The target is a YjgF-like protein.

Target sequence: MSLSFVSTPDAPAAVGPYNQAVKVGNLLFASGSLGIDPATGKLVDGGLEAQTKQALRNLKTIIEAGGATIDKVVKTTVFLADMNDFATMNAIYSEFFGGHKPARSAVQVARLPLDGRFEIECIVSLA

Starting binder sequence: MEIEILKEYEHTFEIDGGILEYKEYFVEINGDYYRIVLAKYEDEDGEIYEAVFIRKLDKIYKFIH

Predicted starting complex, target first:
């Protein structure tokens, strides 16, 4: 069994003991993406809406660096800090995936890294 | 050690002629919260790939789905 790792300067740098994504067989496992500006390493201004758009853009960048496309996402896990953000997040999420509807789990937690509002991770088919 | 499973999700996906078994657990262990993923993929040639991911979370308030 061989593992390969995804690393691209066009998505937020991994600042810890993890990789942006890992490839195993025909699958890509993307680490959680936050609404971090890759150039600054900080959360974007504009609250939940801006953070969701940036996090999804970061996720797409990682997926493409791994050699796949967002229409190959099979499962997402979404984390929210505030349930009042769900409708706004869900609209942006739906537009991002278009007609593609991966399986999804979603959970509200007390706090996300950097006090972010939204985080998403996923599993992607490479074939 | 006190382990409580707060929520579990199980999915089976057919991917590229193979089968992915994906189990996602949200658990509390001694007052700390974790997400544990067990993934097993058998491709169309019968090759098996397995992965385990564990991530510590801050307190879980609600499961949305």
């Amino acid at each position: 069994m061989s593992l390969s790792f995804v690393s691209t300067p066009d998505a937020p740098a991994a600042v810890g003991p993890y990789n942006q994504a890992v490839k195993v067989g025909n699958l890509l496992f993307a680490s959680g993406s936050l609404g971090i500006d890759p150039a600054t390493g900080k959360l974007v201004d504009g609250g939940l809406e801006a953070q969701t758009k940036q996090a999804l853009r970061n996720l797409k960048t990682i997926i493409e660096a791994g050699g796949a496309t967002i229409d190959k996402v099979v499962k997402t896990t979404v984390f929210l800090a505030d349930m009042n953000d769900f409708a706004t997040m869900n609209a942006i999420y739906s537009e991002f995936f278009g007609g593609h509807k991966p399986a999804r789990s979603a959970v509200q937690v007390a706090r996300l890294p950097l006090d972010g509002r939204f985080e998403i991770e996923c599993i992607v088919s490479l074939a | 050690m006190e382990i409580e499973i707060l929520k579990e999700y199980e999915h089976t996906f057919e991917i590229d002629g193979g089968i992915l078994e994906y189990k996602e657990y949200f658990v509390e262990i001694n007052g700390d919260y974790y997400r544990i993923v067990l993934a097993k993929y058998e491709d169309e040639d019968g090759e098996i790939y397995e992965a385990v991911f564990i991530r510590k979370l801050d307190k879980i308030y609600k499961f949305i789905h």

All structures described here, and every gain, loss or lack of change in binding, are computational estimates rather than measurements.

## Round 1: F13L/Y22V

In the starting binder, the first baseline, F13 on strand 1 packs against target K75 and A103, and Y22 on strand 2 against target K75 and I123. With F13L/Y22V, computed binding goes down. L13 touches target V74 instead, and V22 keeps only I123. Losing aromatic cover over the lysine's hydrocarbon stem may be the cost, although the two effects cannot be separated.

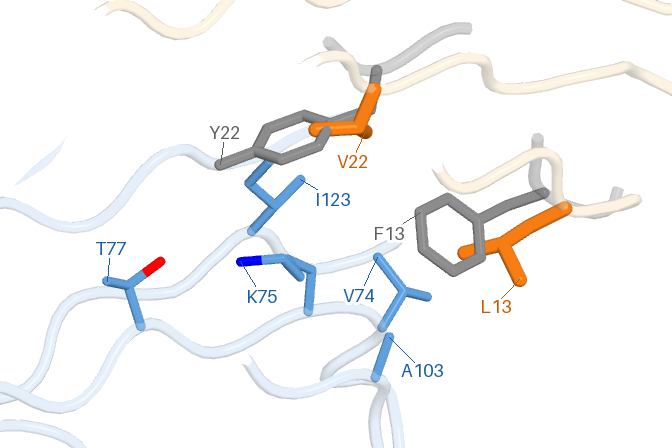
F13L/Y22V near target V74, K75, T77, A103 and I123, with old side chains gray, new ones orange and target residues blue. In every panel, a dashed line is a polar contact in that particular model; the description keeps to bonds found in a majority of the models.

## Round 2: I15L

Binder I15, on strand 1, rests against target L27, V74 and S125. I15L is predicted to stabilize the complex and joins the baseline. Leucine retains only V74, and some packing is lost elsewhere, but neighboring binder D16 trades contact with target A127 for a salt bridge to K72. The benefit may come from a local adjustment that allows this charge pair.

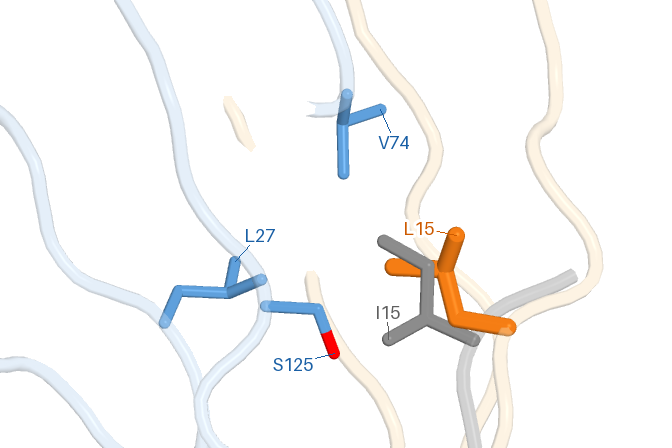
I15L beside target L27, V74 and S125.

## Round 3: Y61E

On binder strand 5, Y61 forms a backbone hydrogen bond with target Q108 and lies across Q108, V109 and A110. The Y61E variant is expected to be a weaker binder. Glutamate keeps the same partners, so the contacts alone do not explain the decline. A broad ring plausibly suits this partly nonpolar surface better than a carboxylate.

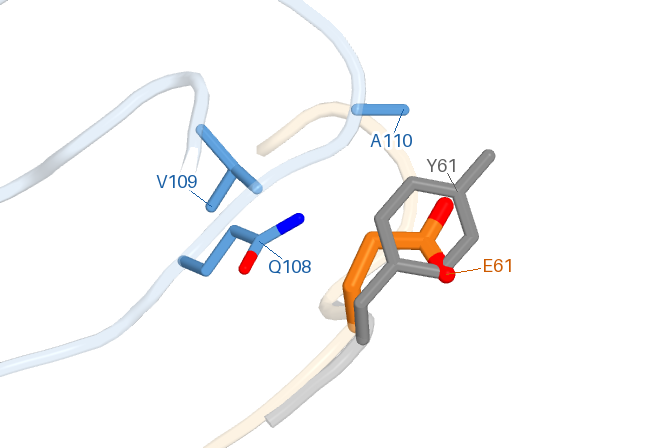
Y61E with target Q108, V109 and A110.

## Round 4: R35M/K59Q

Binder R35, on strand 3, forms a salt bridge with target E121, hydrogen-bonds to T77 and touches F79, with the like charge of K75 nearby. Binder loop residue K59 bonds to target A110 backbone to backbone. R35M/K59Q is predicted to be harmful. Q59 preserves the backbone bond, whereas M35 keeps only F79, which suggests that the loss of arginine's polar interactions contributes.

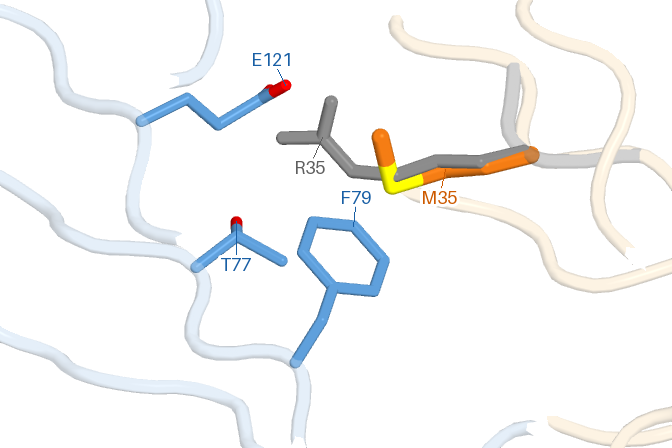
R35M near target T77, F79 and E121.

## Round 5: L57V/H65Q

Binder loop residue L57 contacts target F79, and the binder's terminal H65 hydrogen-bonds to the backbone of target R104. Computed binding drops sharply with L57V/H65Q. The binder can no longer be placed reliably, so the new contacts are unknown and neither substitution can be singled out.

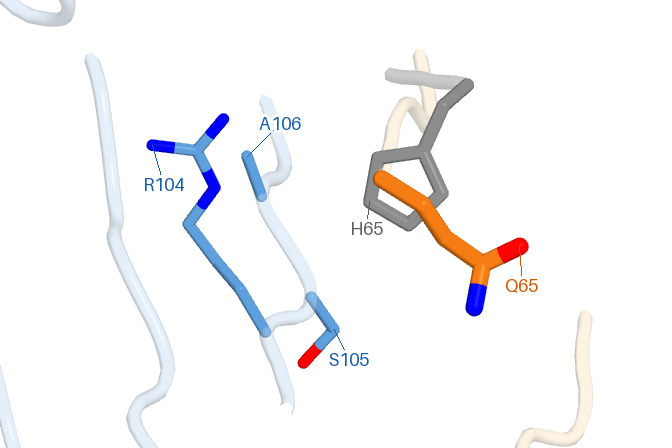
H65Q alongside target R104, S105 and A106.

## Round 6: Y9V/K59S

In the baseline, Y9 on strand 1 leans on target K75, while binder K59 makes its backbone bond to target A110. Y9V/K59S is predicted to destabilize the complex severely. No dependable binding geometry emerges. Reduced cover over K75 or an altered binder loop could contribute, but both explanations are conjecture.

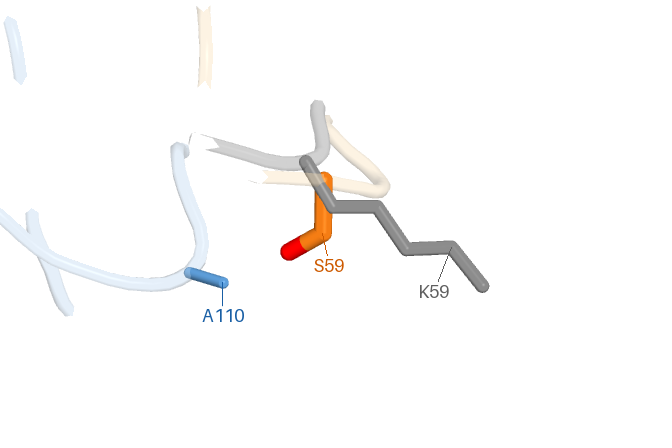
K59S next to target A110.

## Round 7: E24W

Binder E24, on strand 2, forms a salt bridge with target K75 and hydrogen bonds with T77 and S105. E24W alone gives what is expected to be a far weaker binder. Its position on the target is uncertain. Tryptophan is bulky and cannot reproduce the carboxylate's interactions, so it probably disrupts this polar cluster.

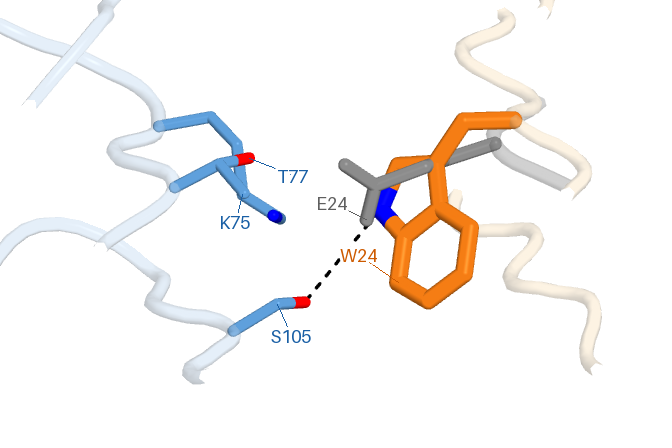
E24W among target K75, T77 and S105.

## Round 8: E8K/G17E

Binder E8, on strand 1, has no consistent target partner, and loop residue G17 only grazes target N26 and A127. E8K/G17E leaves computed binding essentially unchanged and is not carried forward. K8 also lacks a steady partner, while E17 settles against target A127. Both positions appear peripheral enough to tolerate these changes in charge.

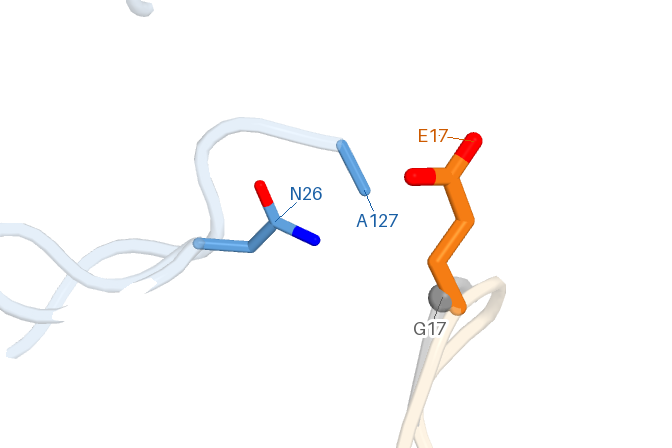
G17E near target N26 and A127.

## Round 9: D58Q/Y61Q

Binder loop residue D58 touches target R111, and binder Y61 covers target Q108 through A110. D58Q/Y61Q is predicted to destabilize the complex. Both glutamines keep these contacts, and Q61 adds a hydrogen bond to Q108, but binder D16 loses its salt bridge to target K72. As in round 3, removing the ring may be costly, though removing a negative charge near R111 could also matter.

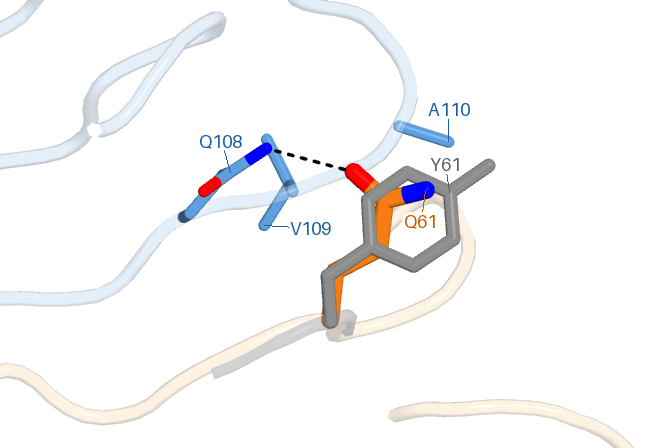
Y61Q against target Q108, V109 and A110.

## Round 10: E21N/R35S

Binder E21, on strand 2, makes no lasting contact, whereas R35 engages target T77, F79 and E121. Computed binding falls with E21N/R35S. Neither new residue engages the target steadily. Together with round 4, this points to a useful role for arginine at position 35, although neither round changes it alone.

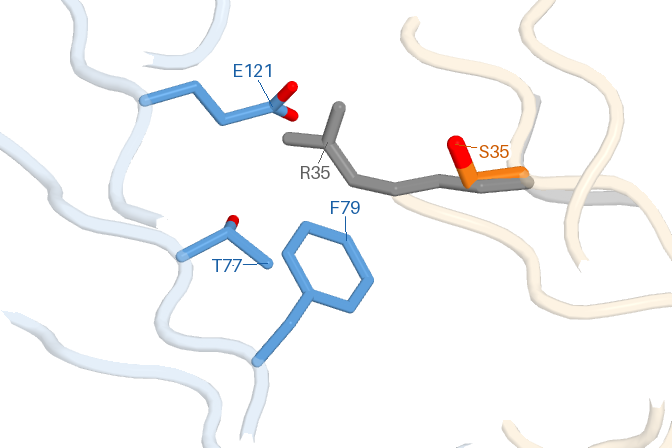
R35S with target T77, F79 and E121.

## Round 11: L57F

L57F enlarges the binder loop side chain that sits against target F79. The substitution is predicted to be harmless but no real help, and the baseline keeps leucine. F57 reaches target V109 as well as F79, and binder D58 forms a salt bridge with target R111, while binder I60 loses its packing on target V107. These gains and losses may cancel.

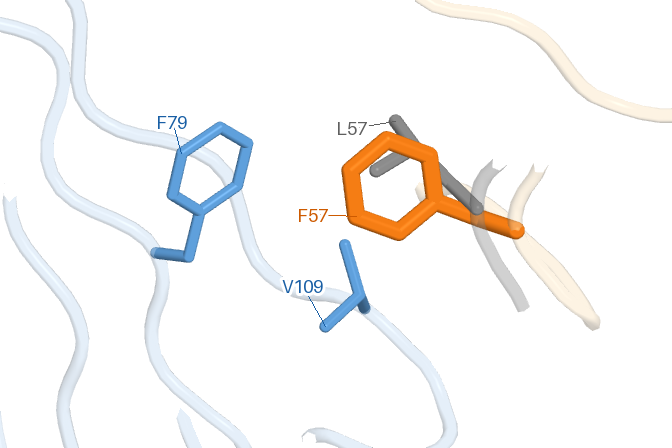
L57F beside target F79 and V109.

## Round 12: D58E/F63V

Binder D58 lies against target R111, and F63, on binder strand 5, against target V107. With D58E/F63V, computed binding goes up, and both substitutions enter the baseline. E58 touches target A110 in addition to R111, and V63 still meets V107. Elsewhere, binder L57 gains target V109, and binder Y22 and H65 hydrogen-bond to target K75 and S105, respectively, although some other packing is lost. Glutamate's longer reach and valine's preference for strands are both plausible contributors.

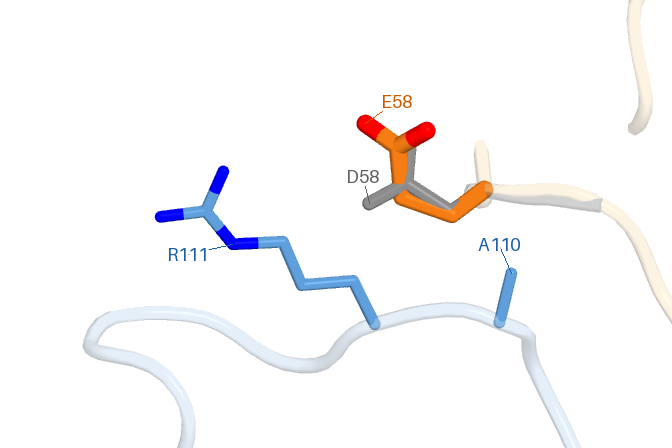
D58E near target A110 and R111.

## Round 13: E24L/F53I

Binder E24 links target K75, T77 and S105, while F53, on binder strand 4, packs against target F29. E24L/F53I is predicted to be very harmful. The resulting complex is too uncertain for contacts to be assigned. Leucine, like tryptophan in round 7, lacks the carboxylate that the polar cluster seems to need, but loss of the F53 ring may add to the damage.

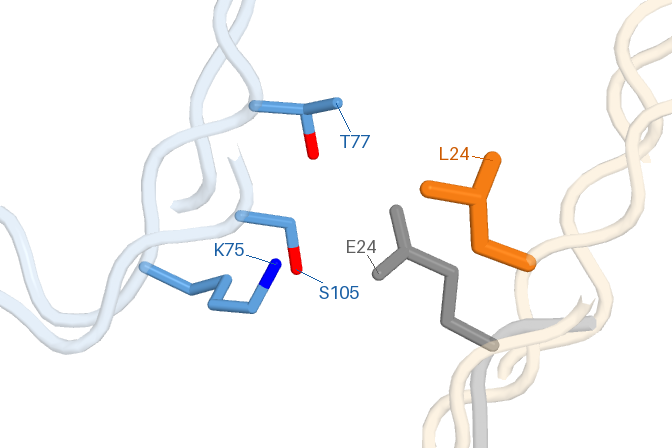
E24L with target K75, T77 and S105.

## Round 14: D43K/I60M

Binder D43, on strand 3, has only glancing contact with target N26, as does binder loop residue I60 with target V107, Q108 and V109. D43K/I60M sends computed binding steeply down. No trustworthy bound arrangement is found, and the faint original contacts do not explain so large an effect.

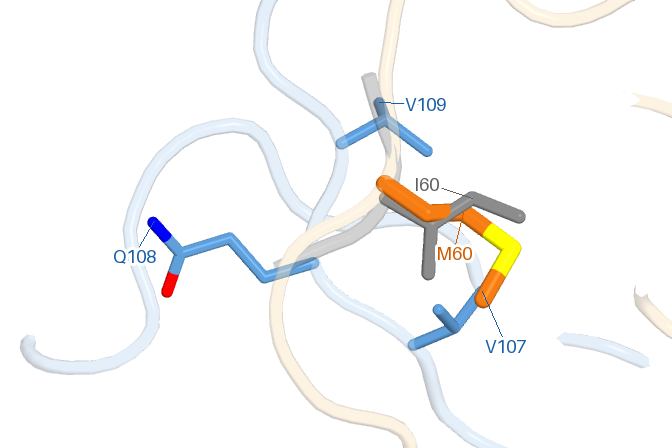
I60M alongside target V107, Q108 and V109.

## Round 15: V37E/A51L

Neither V37 on binder strand 3 nor A51 on strand 4 touches the target consistently. V37E/A51L is expected to make a stronger binder and becomes the baseline. L51 reaches the hydrophobic patch of target M1, V24 and F29. E37 sits near target E121, a potentially repulsive pairing, yet binder R55 gains a salt bridge to E121 and contact with F79. Filling the hydrophobic patch is a likely benefit, but E37 could be either helping to position R55 or simply tolerated.

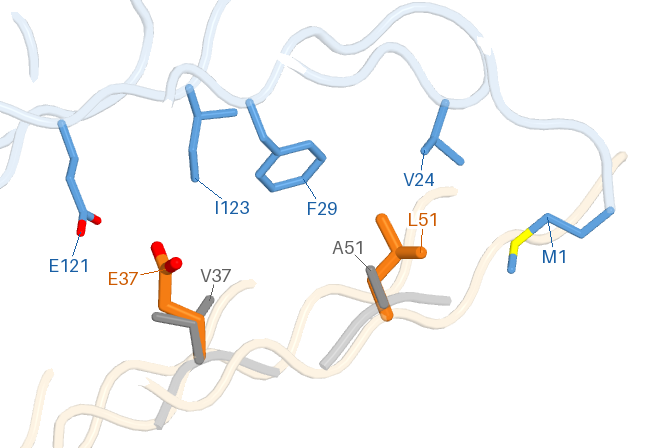
V37E/A51L near target M1, V24, F29, E121 and I123.

## Round 16: F26L/K59V

Binder F26, on strand 2, rests on target V107, and binder K59 bonds to the backbone of target A110. F26L/K59V is predicted to destabilize the complex greatly. L26 scarcely reaches V107. V59 keeps its backbone bond, but binder Y61 loses its own to target Q108, and binder R55 and L57 lose target F79. The smaller side chain at 26, a branched residue constraining the loop, or both may loosen this edge of the interface.

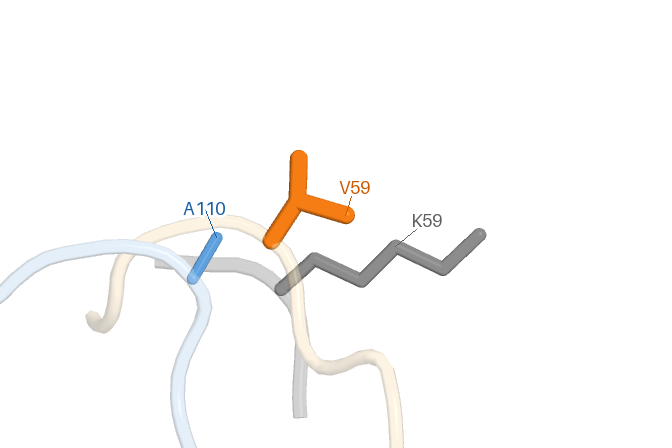
K59V beside target A110.

## Round 17: L15T/R55Y

Binder L15 contacts target V74, while R55, on binder strand 4, touches target F79 and forms salt bridges with E119 and E121. The L15T/R55Y variant is expected to be a much weaker binder. T15 touches target S125 instead of V74, and Y55 merely rests against E121. Lost charge pairing and lost hydrophobic contact may both contribute.

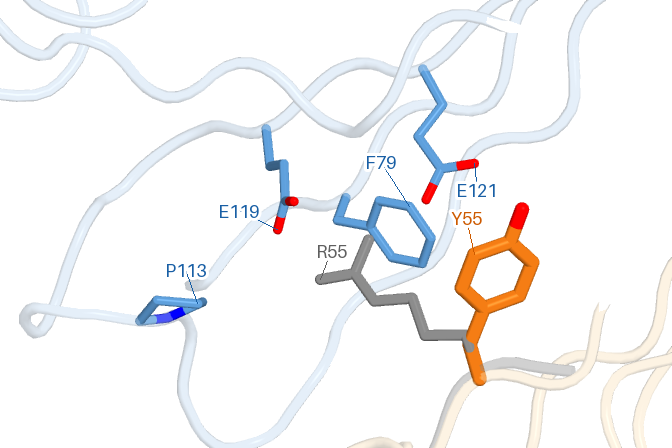
R55Y among target F79, P113, E119 and E121.

## The final design and what the target favors

The best design is the baseline from round 15, which carries I15L/V37E/A51L/D58E/F63V and is predicted to bind far more strongly than the starting design.

Final binder sequence: MEIEILKEYEHTFELDGGILEYKEYFVEINGDYYRIELAKYEDEDGEIYELVFIRKLEKIYKVIH

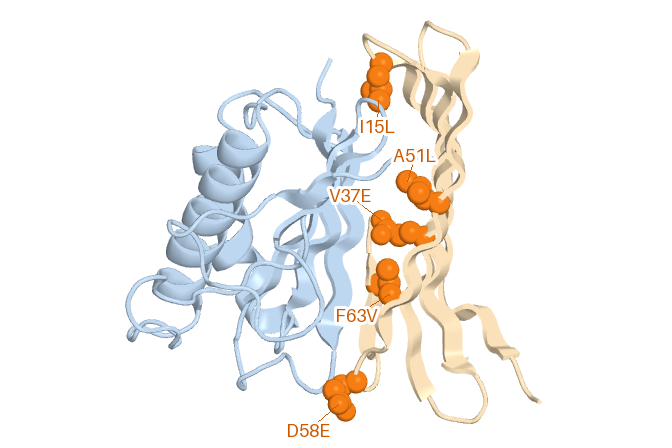
The final complex, with the target pale blue, the binder pale orange and side chains that differ from the start shown as orange spheres.

The predictions favor a binder sheet that matches the target's central charges. Glutamate at binder position 24 pairs with target K75 and bonds to T77 and S105, while arginines at 35 and 55 meet the acidic patch of target E119 and E121. Around this center, they favor hydrophobic cover: leucine at 15 against target V74, leucine at 51 against target M1, V24 and F29, and aromatic rings at 13, 22 and 26. Much of this evidence comes from paired substitutions, so individual contributions remain uncertain.

Along the edge, binder residues 59, 61, 62 and 64 make backbone hydrogen bonds to target A106, Q108 and A110. Here the predictions favor tyrosine at 61 and glutamate at 58 together with valine at 63, and they accept leucine or phenylalanine at 57. They disfavor hydrophobic replacements for binder E24, uncharged replacements for either arginine, and smaller polar residues in place of Y61. Even positions with faint or backbone-only contacts, such as 43, 59 and 60, call for caution, since every pair of substitutions involving them lowers computed binding.